The target is a DUF4222 domain-containing protein from Cedecea, possibly a single domain of it.

Target sequence: MSIDEIKLCPKGTMPYEQTRRIGQFYRSFVLKCNCGCLRVQKSFFESGEAKSKARAAAVLEWNEKAGGSDEQ

Starting antibody Fv, numbered sequentially along each chain: VH: EVQLQQFGAELVKPGASVKISCKASGYTFTDYGIDWVKQSHGKSLEWIGDIFPLVDNKVYNQKFKGKATLTVDKSSSTAYMELRSLTSEDTAIYYCARFEDGAYEHWGQGTSVTVSS VL: DIVMTQSPSSLSVSAGEKVTMSCKSSQSLYDSLDDIDDLAWYQQKPGQPPKLLISGASTRASGVPDRFTGSGSGTDFTLTISSVQAEDLAVYYCQNSLTGPYTFGAGTKLELK

A model of the two together, with the target as the first chain:
């Protein structure tokens, strides 16, 4: 899933992507908006493949929560 | 608000074990690691180890392997540290702290362990 | 293990004076993944847990007064208090958070004359 497919938050702002350290060998991929109405976080072990999977899962959950799972 | 709740004091005899709790609230418990830190009276801080609750991953300072055991209970959002085979050298205050981006902004108030001999 | 060396072990200054204290690590604390030095500073008063002052060598934590400034990089770090207040009496610790074990310095005790 590309960055172009990430929905705006419920209040219409673009999400920020952020990687944070949450443990010695663990990071999280965070999607959040400046308005603070939505935040999604997925944890991963430090590797490129694990990071890509965490991002995909985070984008999927974000889109479900931000737009009620697309245009249903 | 993020809180890490630790309780009081433990007076224990040499050779016994003690299990210290750290109850987290105000955030999703599995999203951050919990680190444990020892401070003997009048001395600096020593990192004991950490636990990442989501997958129960643990890392110990080699100095504390065999002494400390870290566990979590996700259902109660509580981290635990057990200290075994206590000696007077284990008399200290033990803190839990939440790891975030290379620092500890949130600490428990500490549990004082006194090993009487 | 990364050794953290703080100096001086204690300082005695008058209120309103500028204070500078040093923290040196035995290895670089530069984290190339995050482009930041993994160095934190804490203040600890008697009977209290440590309080985070500075993370990433130079980023003040929320609620920390502007008089506290972290600087330095690599292996050499400095905490500066631009005008010491009575409430700043404490022990100050630096900490490596680049690689485990996440070691602390021995501390610098700040006293007022």
């Amino acid at each position: 899933m590309s960055i172009d497919e990430i929905k705006l938050c419920p209040k219409g702002t673009m999400p920020y992507e952020q990687t944070r350290r949450i443990g010695q060998f663990y990071r999280s991929f965070v999607l959040k908006c400046n308005c603070g109405c939505l935040r999604v976080q997925k944890s991963f072990f430090e590797s490129g493949e694990a990071k890509s999977k965490a991002r995909a899962a985070a984008v999927l959950e974000w889109n479900e929560k931000a737009g009620g799972s697309d245009e249903q | 608000e993020v809180q890490l709740q630790q309780f009081g004091a433990e007076l224990v005899k040499p050779g016994a074990s003690v299990k210290i709790s750290c109850k987290a609230s105000g955030y999703t418990f599995t999203d951050y690691g919990i680190d444990w830190v020892k401070q003997s009276h009048g001395k600096s801080l020593e990192w004991i180890g950490d636990i990442f609750p989501l997958v129960d991953n643990k890392v110990y300072n080699q100095k504390f392997k065999g002494k400390a055991t870290l566990t979590v209970d996700k259902s109660s959002s509580t981290a635990y540290m057990e200290l075994r085979s206590l000696t007077s050298e284990d008399t200290a205050i033990y803190y839990c702290a939440r790891f975030e981006d290379g620092a500890y902004e949130h600490w428990g108030q500490g549990t004082s362990v006194t090993v009487s001999s | 293990d990364i050794v953290m060396t703080q100096s001086p072990s204690s300082l005695s200054v008058s209120a309103g004076e500028k204070v500078t204290m040093s923290c040196k690590s035995s290895q670089s604390l530069y984290d190339s993944l995050d482009d930041i030095d993994d160095l934190a500073w804490y203040q600890q008063k008697p009977g209290q847990p440590p309080k985070l002052l500075i993370s990433g060598a130079s980023t003040r934590a929320s609620g920390v007064p502007d008089r506290f400034t972290g600087s330095g990089s690599g292996t050499d770090f400095t905490l500066t208090i631009s005008s010491v207040q009575a409430e700043d009496l404490a022990v100050y610790y630096c900490q490596n958070s680049l690689t485990g074990p996440y070691t602390f310095g021995a501390g610098t005790k700040l006293e007022l004359k």

All structures and effects described here are computed from models of the interface, and none is measured.

The first mutant, VH N57H, is predicted to stabilize the complex. In CDR-H2, the asparagine rests against target Y26. Histidine keeps that contact, adds a hydrogen bond to Y26 and reaches target F25, although VH V59 loses touch with target Q24. A ring that can both pack and hydrogen bond seems well suited to these aromatic neighbours. This mutant becomes the working design.

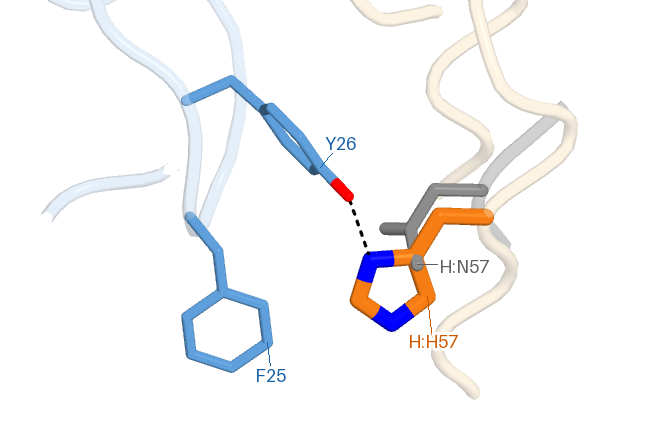
VH N57H beside target F25 and Y26, with the old side chain in gray, the new one in orange and target residues in blue. In every panel, a dashed line is a polar contact in that particular model; a bond that most other predictions lack is treated as absent in the text.

VH E105P leaves predicted stability essentially unchanged. Neither glutamate nor proline makes a persistent contact with the target from this CDR-H3 position, and the mutation is not retained.

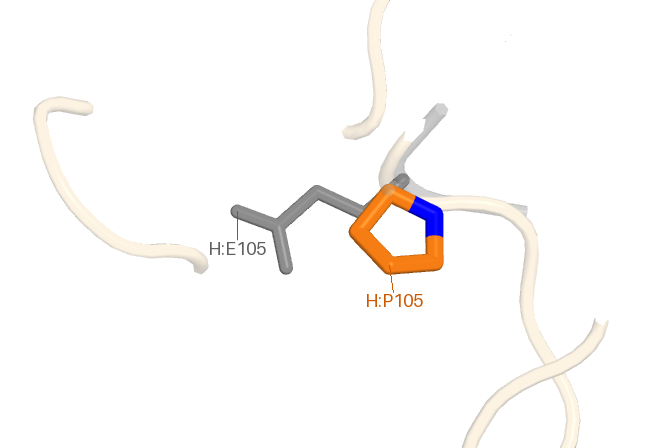
VH E105P, with no target residue near enough to draw.

VH D101M, also in CDR-H3, is predicted to destabilize the complex. The aspartate forms a salt bridge with target R20 and a hydrogen bond to the backbone of target R21. Methionine exchanges these for packing against both arginines, while the main-chain pairing with R21 survives and VL Y102 gains a hydrogen bond to R21. In this background the new contacts apparently do not repay the loss, so D101 stays.

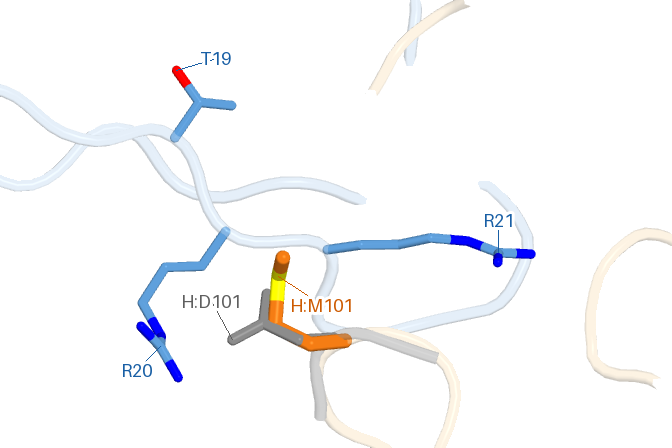
VH D101M with target T19, R20 and R21.

The combination VH G33Y + VH D50H + VH F99L + VL S97Y is predicted to destabilize the complex severely. In the working design, G33 pairs with the backbone of target I22, D50 hydrogen bonds to target Q24, F99 lies over target R21 to G23, and S97 makes a backbone hydrogen bond to target R21. The mutant cannot be placed reliably on the target, so its contacts are unknown and this result alone implicates no single mutation. All four are discarded.

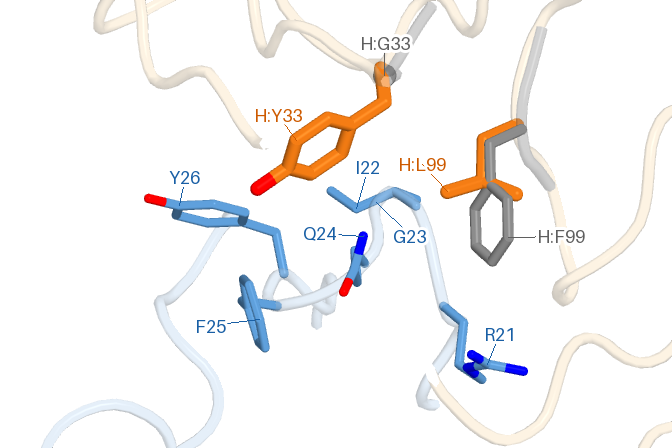
VH F99L and VH G33Y laid onto the working design's pose, with target R21 to Y26.

For VH G33E + VH D101M + VL D31Y + VL L33W, the prediction is a more stable complex. In CDR-L1, D31 and L33 only graze the target. The larger Y31 packs against target R21 and E46 and hydrogen bonds to R27 and E46, while VL W33 covers target R27, E46 and S47 and also hydrogen bonds to E46. VH E33 retains the backbone pairing with target I22, and adds contact with G23 and a hydrogen bond to the Q24 backbone. VH M101 again trades its salt bridge for packing. Elsewhere, VL L98 and G100 gain backbone hydrogen bonds to target R21 and Q24, respectively.

The aromatic pair plausibly helps by reaching a surface that was scarcely used, but no mutation is isolated here. All four enter the working design, including the methionine that was unfavorable alone.

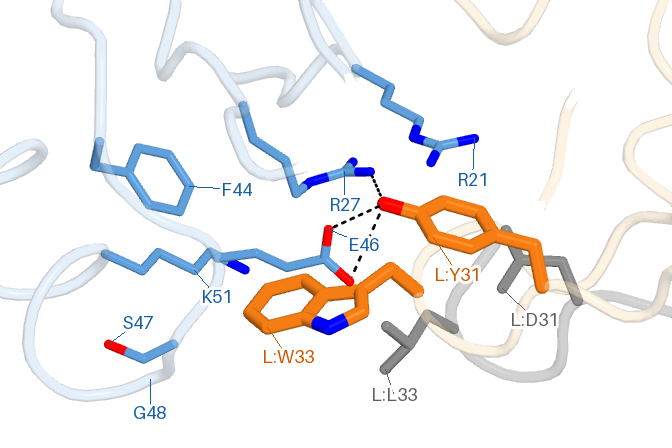
VL L33W and VL D31Y among target residues including R21, R27, E46 and S47.

VL L98I has no appreciable effect on predicted stability. This CDR-L3 residue hydrogen bonds to target R21 through its backbone, which isoleucine does equally. VL Y31 loses its hydrogen bond to target R27 without evident cost, and leucine is kept.

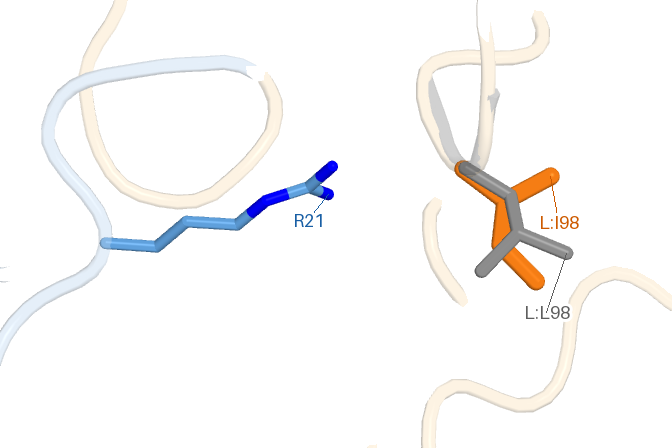
VL L98I next to target R21.

VL W33Y is predicted to destabilize the complex. Tyrosine still lies against target R27 and E46, but lacks tryptophan's contact with S47 and its hydrogen bond to E46. Neighbouring VL Y31 also loses its packing against target E46 and its bond to R27. The breadth of the indole and its NH donor probably both matter here, and W33 remains.

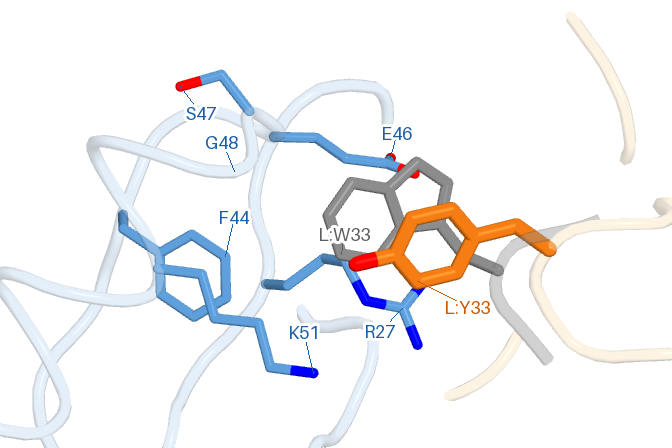
VL W33Y facing target R27, E46, S47 and nearby residues.

With VL T99N, the modelled complex is about as stable as before. Threonine and asparagine each merely brush target Q24 from CDR-L3, and the working design is unchanged.

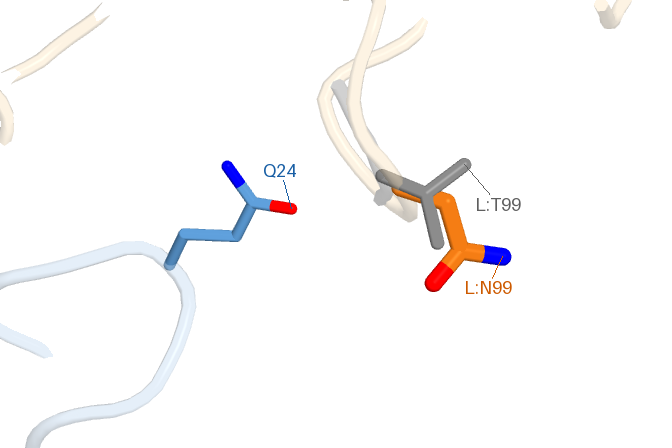
VL T99N near target Q24.

The mutant VH M101D + VH A103G + VL W33Y + VL L98N is predicted to destabilize the complex. D101 recovers its salt bridge with target R20 and its bond to the R21 backbone, and VH Y32 and VL Y102 gain hydrogen bonds to those arginines, respectively. Against this, VL Y33 contacts only target R27, while VL N98 loses the backbone bond to target R21 and VL Y31 no longer packs there. VH position 103 has no lasting contact in either form. The result is consistent with the cost of W33Y alone, though the other mutations may contribute, and none is adopted.

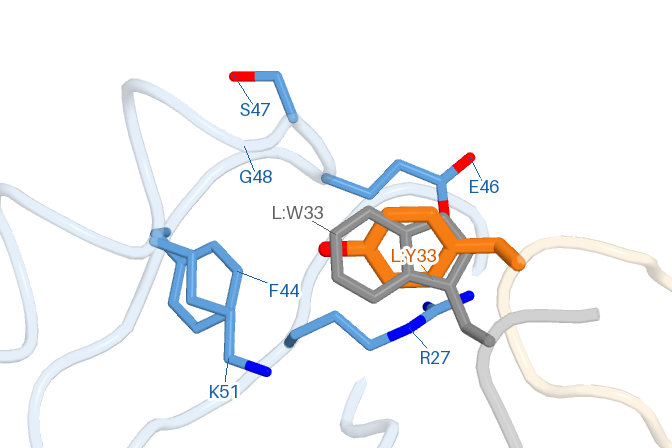
VL W33Y within the combined mutant, with target residues including R27, E46 and S47.

VH E100F is predicted to stabilize the complex. The CDR-H3 glutamate packs against target R20 and forms a salt bridge with it. Phenylalanine gives up the charge pair but spans both R20 and I22. VH D31 and Y32 gain hydrogen bonds to target Q41 and R20, respectively, while VH F52 loses contact with target S43. The aliphatic stem of R20 and the adjacent I22 appear to form a patch that rewards nonpolar cover more than a countercharge. F100 joins the working design.

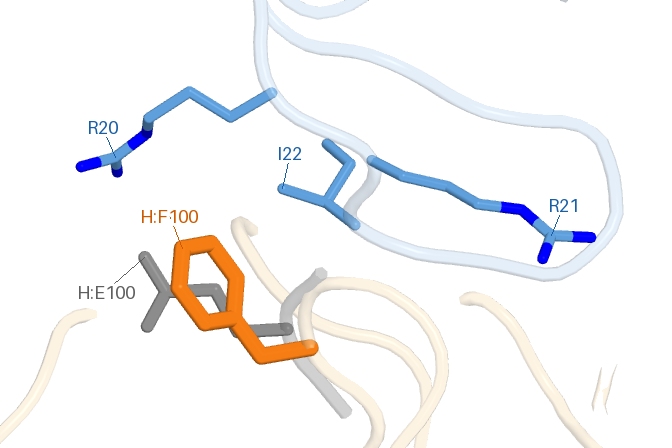
VH E100F beside target R20, R21 and I22.

VL S97T is neutral in the prediction. The hydrogen bond from this CDR-L3 position to target R21 involves the backbone and persists with the added methyl group. Serine is retained.

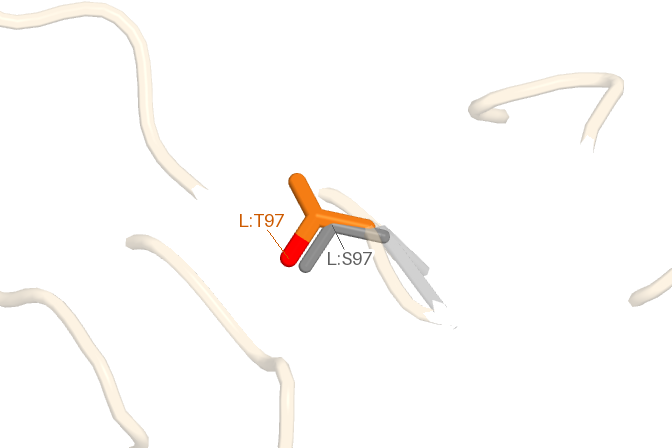
VL S97T, with no target residue within drawing range.

A less stable complex is predicted for VH F100R. The ring's packing against target R20 and I22 disappears, and a positive charge now sits close to R20. Repulsion and lost nonpolar contact are the likely causes, and the working design keeps phenylalanine.

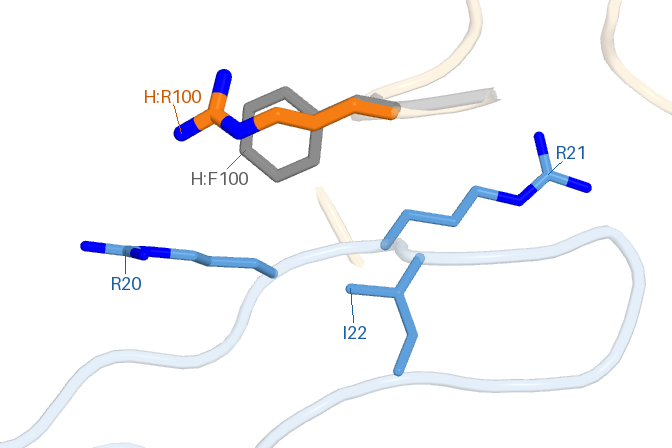
VH F100R with target R20, R21 and I22.

VH E33Y is predicted to destabilize the complex greatly. The CDR-H1 glutamate sits close along target I22, G23 and Q24, whereas the tyrosine mutant yields no trustworthy binding geometry. A bulky ring may not fit where the two backbones meet, which could also account for the earlier combination containing VH G33Y. The mutation is rejected.

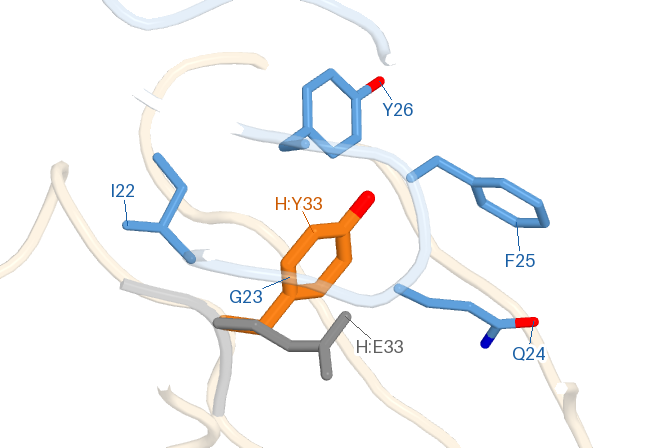
VH E33Y laid onto the working design's pose, with target I22 to Y26.

The reversion VH E33G makes little difference to predicted stability. Glycine preserves the main-chain bond with target I22 but gives up the contacts with G23 and Q24. VL G100 also loses its bond to target Q24, while VL Y102 gains one to target R21. The glutamate side chain therefore seems dispensable in this background, although it stays in the working design.

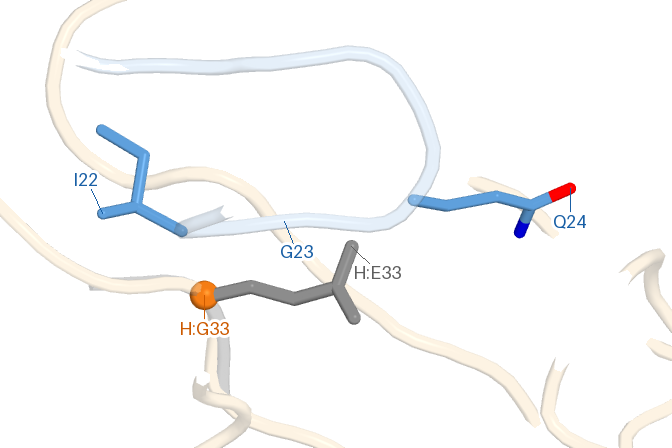
VH E33G alongside target I22, G23 and Q24.

VH H57Y is predicted to destabilize the complex. Tyrosine packs against target F25 and Y26 as histidine does, but the hydrogen bond to Y26 is lost, along with that between VH Y32 and target R20. Both asparagine and tyrosine lack the Y26 bond and fare worse than histidine, which suggests that this bond underlies the preference. H57 is kept.

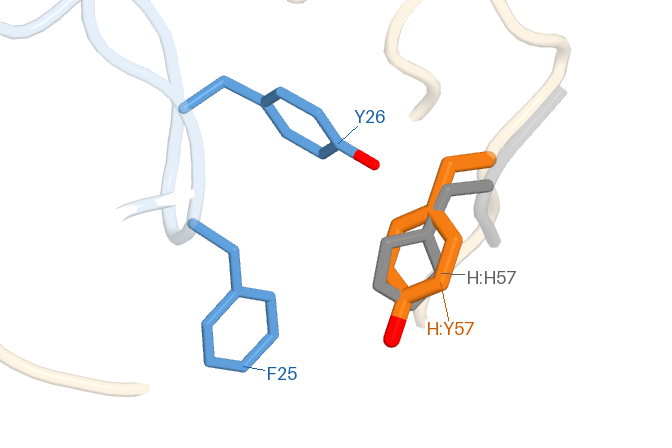
VH H57Y beside target F25 and Y26.

Removing a hydroxyl from CDR-L3 with VL Y102F is predicted to stabilize the complex. Either ring rests on target Q24, and the only other change is that VH F52 regains contact with target S43, so the contacts do not clearly explain the gain. Phenylalanine may avoid the cost of burying a hydroxyl that has no steady partner on the target. The mutation is carried forward.

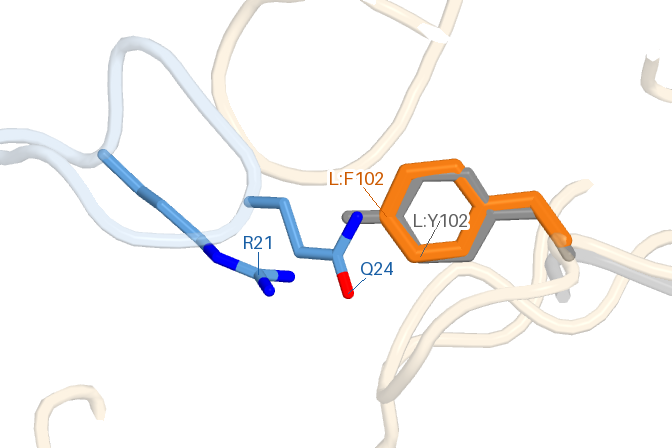
VL Y102F with target R21 and Q24.

The best design overall carries VH G33E + N57H + E100F + D101M and VL D31Y + L33W + Y102F. It is predicted to form a far more stable complex than the starting Fv, with a confidently modelled interface.

Final sequence: VH: EVQLQQFGAELVKPGASVKISCKASGYTFTDYEIDWVKQSHGKSLEWIGDIFPLVDHKVYNQKFKGKATLTVDKSSSTAYMELRSLTSEDTAIYYCARFFMGAYEHWGQGTSVTVSS VL: DIVMTQSPSSLSVSAGEKVTMSCKSSQSLYYSWDDIDDLAWYQQKPGQPPKLLISGASTRASGVPDRFTGSGSGTDFTLTISSVQAEDLAVYYCQNSLTGPFTFGAGTKLELK

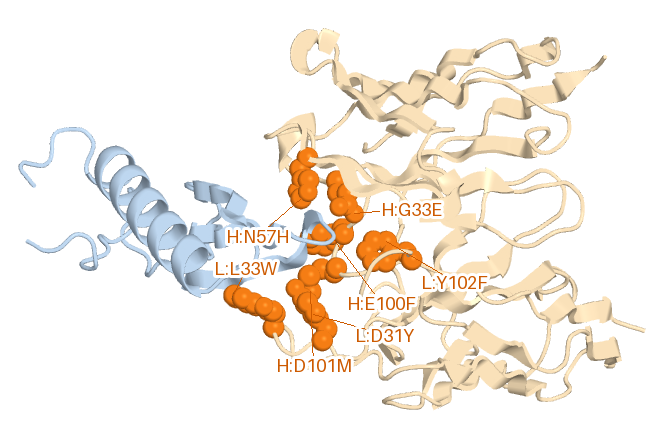
The whole final complex, with the target in pale blue, the binder in pale orange and side chains that differ from the start as orange spheres.

Taken together, the predictions favor a binder that follows target R20 to R27 closely and extends to E46 and S47. VH positions 33 and 101 pair with the target backbone at I22 and R21. Around them, VH F52 and F99 supply aromatic packing, VH D50 hydrogen bonds to target Q24, and VL D34 and D38 form salt bridges with target R27 and R21, although none of these binder residues is varied alone. The preferred side chains are histidine at VH 57 for target F25 and Y26, phenylalanine at VH 100 over target R20 and I22, tryptophan at VL 33 across target R27, E46 and S47, and phenylalanine at VL 102 against target Q24. VL Y31 and VH M101 are supported only as part of a combination, and the methionine is unfavorable when introduced alone.

The models accept glycine or glutamate at VH 33 but strongly disfavor tyrosine. They also argue against a positive charge at VH 100, and against tyrosine in place of the hydrogen-bonding rings at VH 57 and VL 33. Conservative changes at VL 97 to 99, where contact is marginal or made through the backbone, offer no predicted gain.